Scientist: The target is the KEOPS complex Pcc1-like subunit from Methanonatronarchaeia: MQKLTLNYKTNQPETTYKAIKPELQDSPSRRSQIKIQKNKNTIKLKIKSKDKTSLRAATNSWLRWIMIADETTQKTKNK

The starting nanobody, numbered sequentially, is: EVQLVESGGGLVQAGGSLRLSCVASGITISRSGLAWYRQPPGNERDWVATIIRENINYADSVKGRFTVSRDNAKNTLYLQMNSLEPEDTATYYCWDIRSDIWGQGTLVTVSS

The predicted pose of the binder on its target:
């Protein structure tokens, strides 16, 4: 069992979390176990995989998703 | 497995309109982050638009002319293209952000 925990720092953790979380419903057990938590200034990604190949694949996929979702939904929080 | 299939491309006169479709399987469009890209002949792929939940972002060159929408019942992403110009000539691709899967593309040719 391979594990990874990653903290992604963002100024909009709620917006980014809402964008990425729904895809957890798309058969996560086929590849790896994925858990996502939001905190004040971070998105925490936890991955458990059977082996290192699966861990690398899941990590690359979800990190790309988080980064692009965060960048694309980035809006000025001021007026 | 994720598959994306674009359709609806063709030849259209400048000023015309065309609607592209991207039918998805292996993902649920309403839960996914998706994008439209285009590749003009002899050039690199250019970003056109991205949709993530209710957030839709467009490249400056297509704002006000192109509209992205979803049909969740058909699991299909659309690109409505209005006021087409010859520089919109390209192969158009849809892309699923999380899986990094691209469709095969659909060719749009805009004649003057």

Colleague: Every structure and binding outcome here is computed rather than measured.

Scientist: What would you expect from I27Y in the binder's CDR1?

Colleague: Expect much weaker binding. I27 only grazes target D26, and with tyrosine there is no reliable pose. The ring may not fit the loop, but so slight a contact doesn't explain the loss.

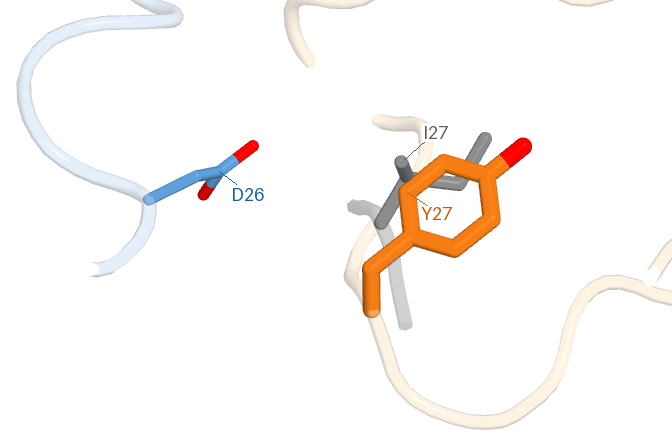
I27Y overlaid on the parent's pose near target D26, with the old side chain gray, the new one orange and target residues blue. In every panel, a dashed line is a polar contact in that particular model; the text follows the consensus of the predictions, so the two can differ.

Scientist: True or false: relative to the parent, still our starting design, T28S would favor binding.

Colleague: False; it is predicted to disfavor binding sharply. T28 also just brushes target D26, yet serine leaves the pose uncertain. The missing methyl group might help shape CDR1; the contacts offer no explanation.

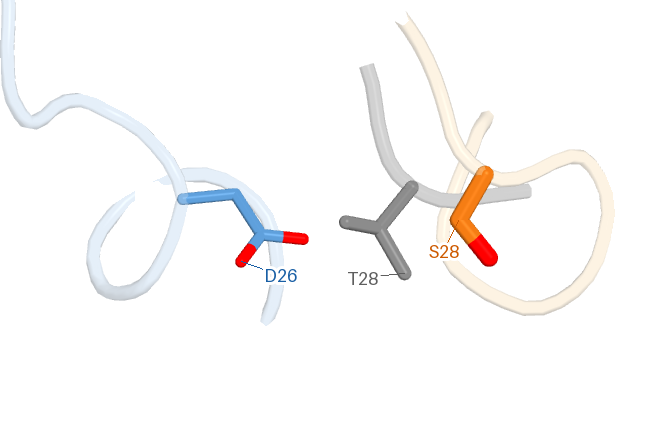
T28S beside target D26.

Scientist: Can you tell me whether S99G, in CDR3, damages the interface?

Colleague: Yes, predicted binding suffers badly. S99 lightly touches target S61 and R64, and the glycine variant has no convincing placement. Glycine may loosen the loop beside binder I97 and R98, whose backbones hydrogen-bond to the target.

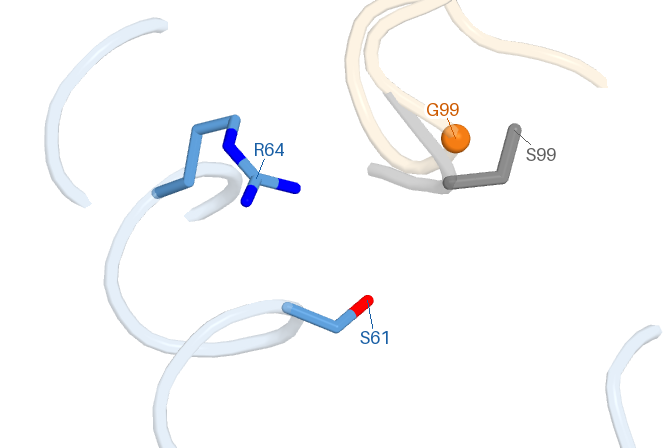
S99G with target S61 and R64.

Scientist: Is S32A, in CDR1, likely to make the binder stickier?

Colleague: Yes, it is predicted stickier, and becomes the parent. Serine hydrogen-bonds to target E23, whereas alanine merely skims E23 and W65. Perhaps that bond doesn't repay the cost of stripping water from the hydroxyl.

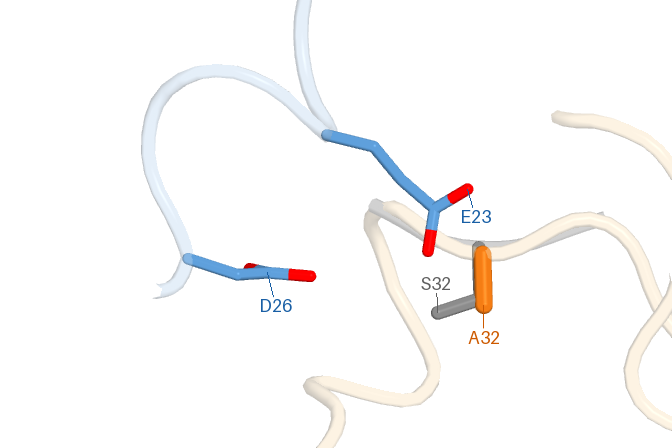
S32A near target E23 and D26.

Scientist: Compare the I52L variant with the parent: which binds more tightly?

Colleague: The parent, by a wide predicted margin. In CDR2, I52 rests against target W65, A69 and T72, while leucine yields no dependable pose. Both are hydrophobic and equal in size, so this helical surface seems sensitive to where the side chain branches.

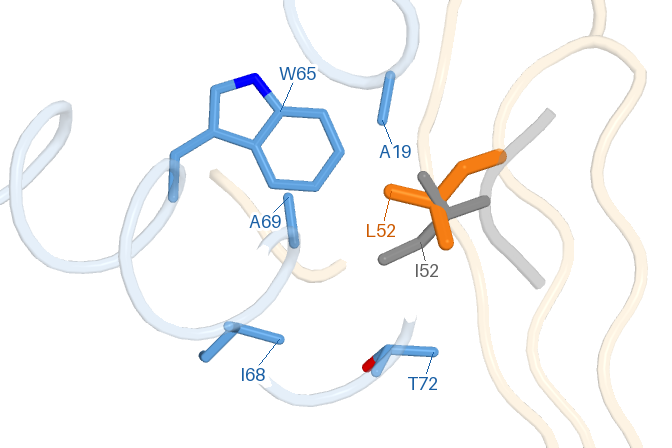
I52L with target A19, W65, I68, A69 and T72.

Scientist: Is the S99R variant predicted to be the better binder?

Colleague: Yes, predicted better, and it is carried forward. Serine's faint contacts with target S61 and R64 give way to a salt bridge with E23, plausibly because arginine has both the reach and the charge. Elsewhere, binder I52 gains packing against target I68, and binder T28 loses a hydrogen bond to target D26.

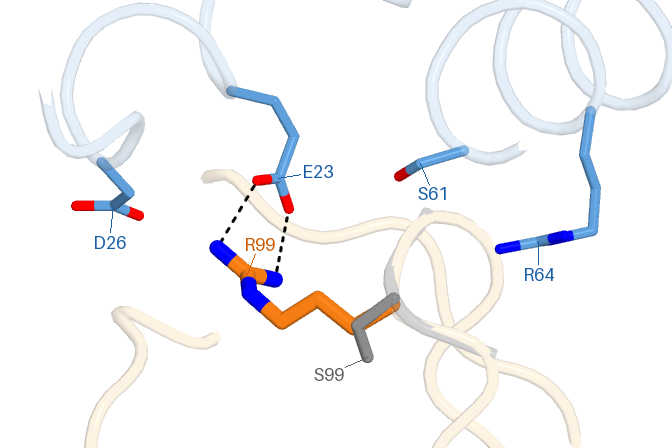
S99R among target E23, D26, S61 and R64.

Scientist: What would you expect if N57L were applied to CDR2?

Colleague: Expect stronger binding; this becomes the parent. Asparagine hydrogen-bonds to the backbone of target T72, whereas leucine lies against T72 and K75, whose methyl and methylene groups offer nonpolar surface. Binder R53 also gains contact with target P22, and binder N55 with target T76.

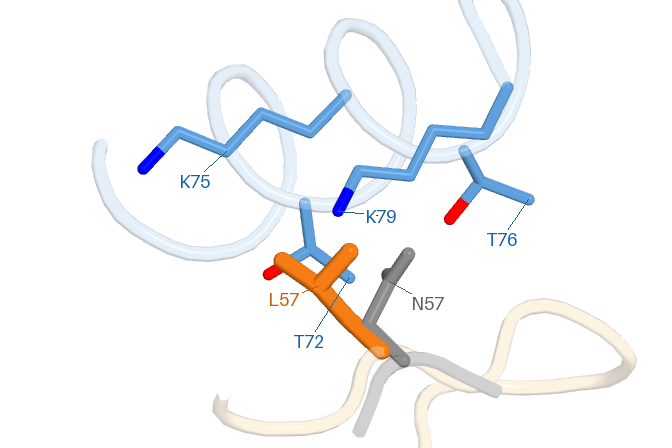
N57L with target T72, K75, T76 and K79.

Scientist: True or false: R31K, in CDR1, would favor binding.

Colleague: False; predicted binding is about the same, so R31 stays. Arginine packs against target P22 and Q25 and forms a salt bridge with D26. Lysine lies against P22 and D26 without the bridge, suggesting that it isn't essential.

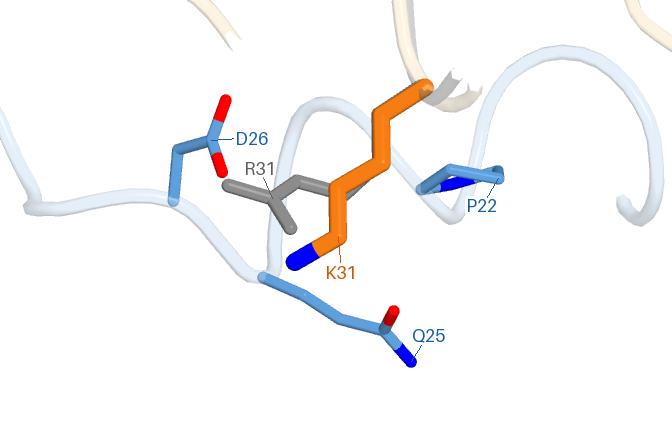
R31K beside target P22, Q25 and D26.

Scientist: Does R99G damage the interface?

Colleague: Yes, modelled binding suffers greatly. The salt bridge to target E23 disappears, glycine hardly reaches S61 and R64, and the binder shifts position. Since glycine also fares far worse than serine here, loop flexibility probably matters alongside the lost charge.

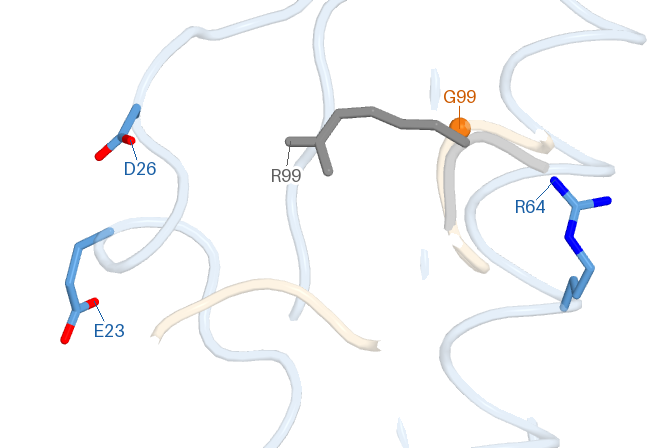
R99G with target E23, D26 and R64.

Scientist: Is I97K, in CDR3, likely to make the binder stickier?

Colleague: No, it is predicted far less sticky. I97 nestles against target W65 and I68, and its backbone hydrogen-bonds to R64. Lysine gives no trustworthy pose, probably because burying a charge on that hydrophobic patch is costly.

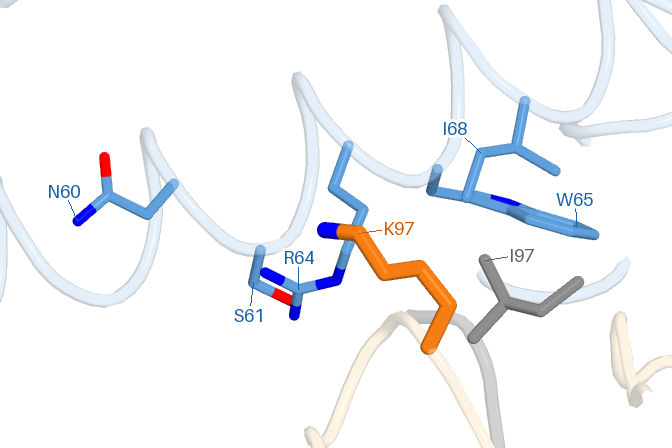
I97K overlaid on the parent's pose, with target N60, S61, R64, W65 and I68.

Scientist: Which binds more tightly, the G33L variant or the parent?

Colleague: The parent is predicted to, by far. G33, in CDR1, sits just within reach of target E23 and W65, and with leucine the placement becomes uncertain. There may be no room for a large side chain.

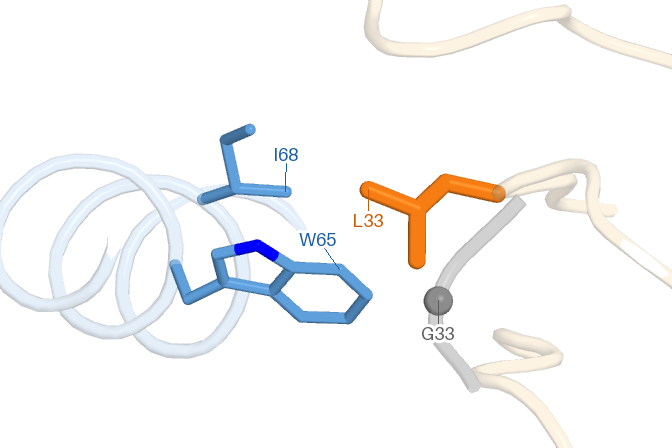
G33L near target W65 and I68.

Scientist: Is the L57Q variant predicted to be the better binder?

Colleague: No, predicted comparable, so L57 stays. Glutamine keeps the packing against target T72 and restores the hydrogen bond to its backbone, but gives up packing with K75, while binder N55 loses target T76. Leucine and glutamine both pack against T72, which may matter more than hydrophobicity itself.

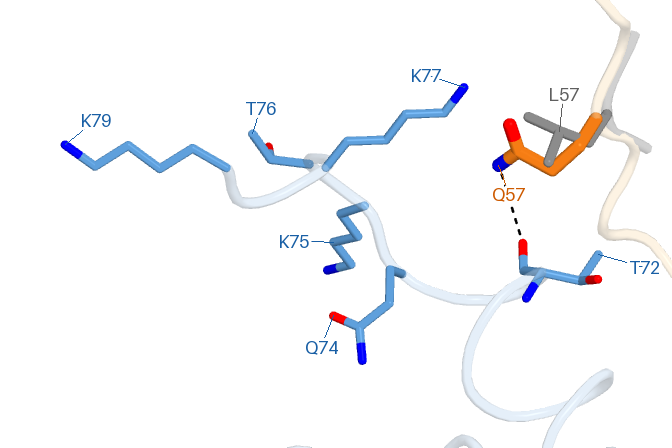
L57Q with target T72, Q74, K75, T76, K77 and K79.

Scientist: What would you expect from I52V?

Colleague: Expect roughly unchanged binding; the parent keeps I52. Valine retains target W65, A69 and T72 but drops A19 and I68. Binder A32 gains a backbone hydrogen bond to target E23, binder D96 no longer sits close to that like charge, and binder R53 loses target P22. Valine shares isoleucine's beta branching, which may be why it is tolerated where leucine isn't.

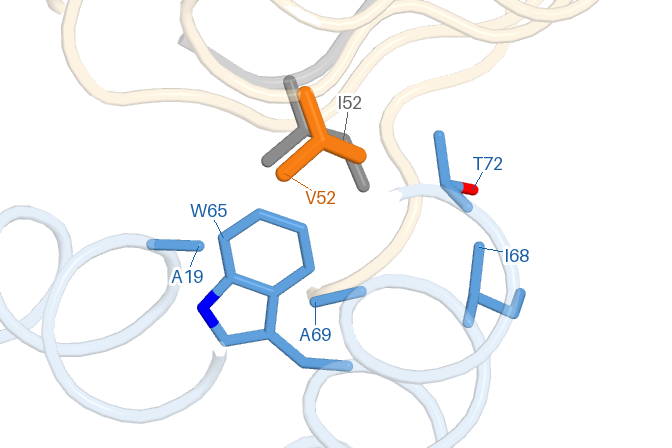
I52V with target A19, W65, I68, A69 and T72.

Scientist: True or false: G33E would favor binding.

Colleague: False; it is predicted to disfavor binding strongly. Glycine's light contacts with target E23 and W65 give way to an unresolved pose. As with leucine, crowding is plausible, perhaps worsened by repulsion from E23.

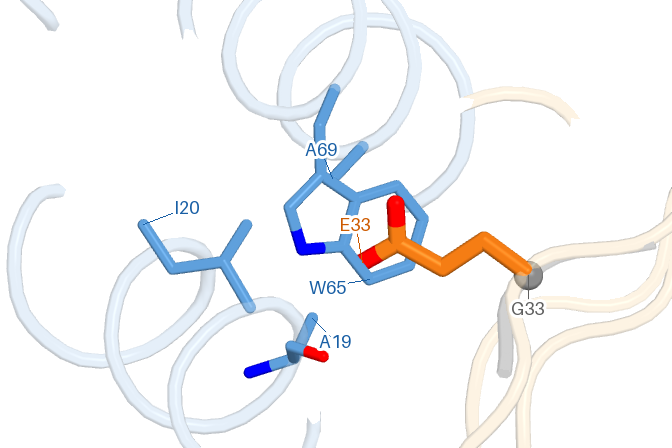
G33E overlaid on the parent's pose, with target A19, I20, W65 and A69.

Scientist: Can you tell me whether N55S, in CDR2, damages the interface?

Colleague: No, predicted binding holds, though the mutation isn't kept. Asparagine rests on target T73 and T76; serine packs against T76 and hydrogen-bonds to it, while binder R53 loses target P22. Either small polar residue seems to suit these threonines.

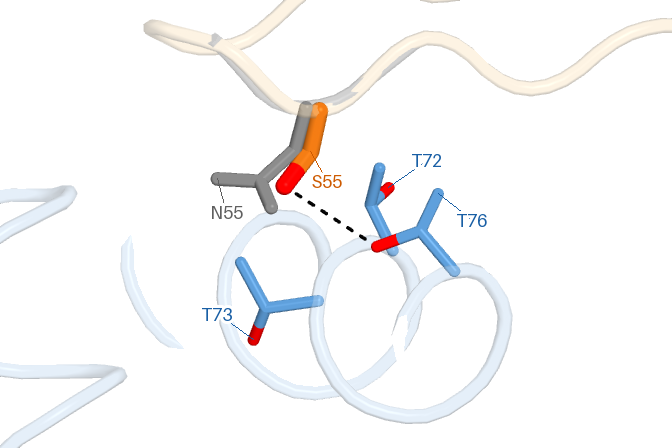
N55S beside target T72, T73 and T76.

Scientist: Is A32K likely to make the binder stickier?

Colleague: No, it is predicted less sticky. Where alanine skims target E23 and W65, lysine packs against P22, E23 and D26 and forms a salt bridge with D26. Binder G33, R53 and R98 gain hydrogen bonds to target E23, K18 and S61, respectively. However, binder R31 loses target Q25 and its own bridge to D26, and binder R53 loses target P22. Lysine may be displacing its neighbor, so new contacts need not mean a net gain.

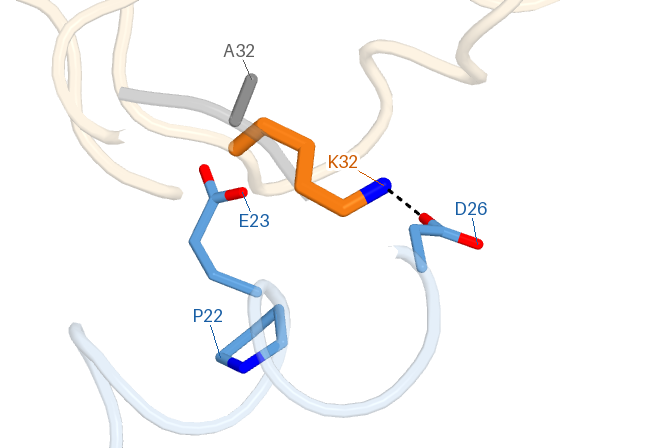
A32K with target P22, E23 and D26.

Scientist: Compare the G33H variant with the parent: which binds more tightly?

Colleague: The parent, by a large computed margin. Glycine fits beside target E23 and W65, while histidine produces no credible pose. Hydrophobic, acidic and aromatic replacements all fare badly, pointing to limited space or a backbone shape that needs glycine.

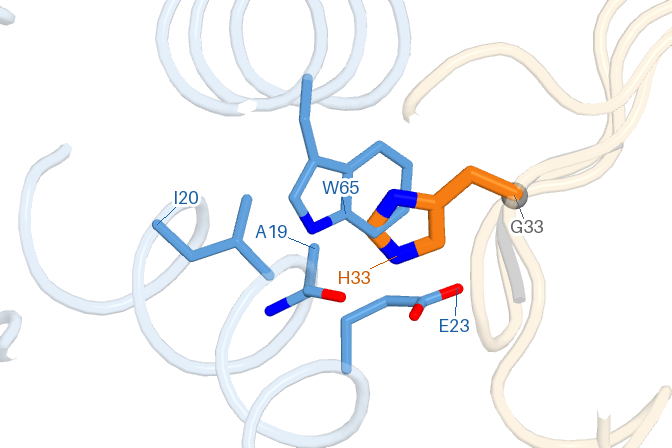
G33H overlaid on the parent's pose, with target A19, I20, E23 and W65.

Scientist: Which design is best overall?

Colleague: The one carrying S32A, N57L and S99R, predicted to bind far better than the start, with a confidently modelled interface: EVQLVESGGGLVQAGGSLRLSCVASGITISRAGLAWYRQPPGNERDWVATIIRENILYADSVKGRFTVSRDNAKNTLYLQMNSLEPEDTATYYCWDIRRDIWGQGTLVTVSS

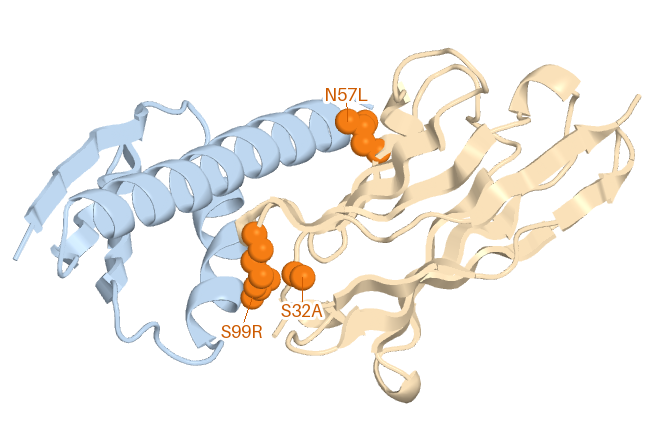
The final complex, with the target pale blue, the binder pale orange and the side chains changed by S32A, N57L and S99R as orange spheres.

Scientist: So what does this target want from a binder?

Colleague: The predictions favor hydrophobic cover for the target helix around W65, I68 and T72, from binder I97 and a beta-branched isoleucine or valine at 52, with leucine or glutamine at 57 adding packing. They also favor positive charge near target E23 and D26: binder R98 and R99, and arginine or lysine at 31. R98 additionally packs against target W62 and W65, though no trial tests it.

On the binder, alanine is preferred at 32 and glycine at 33, while 55 accepts asparagine or serine. The predictions argue against bulk at 32 or 33, leucine at 52, lysine at 97 and glycine at 99, and for keeping I27 and T28, however little they touch the target.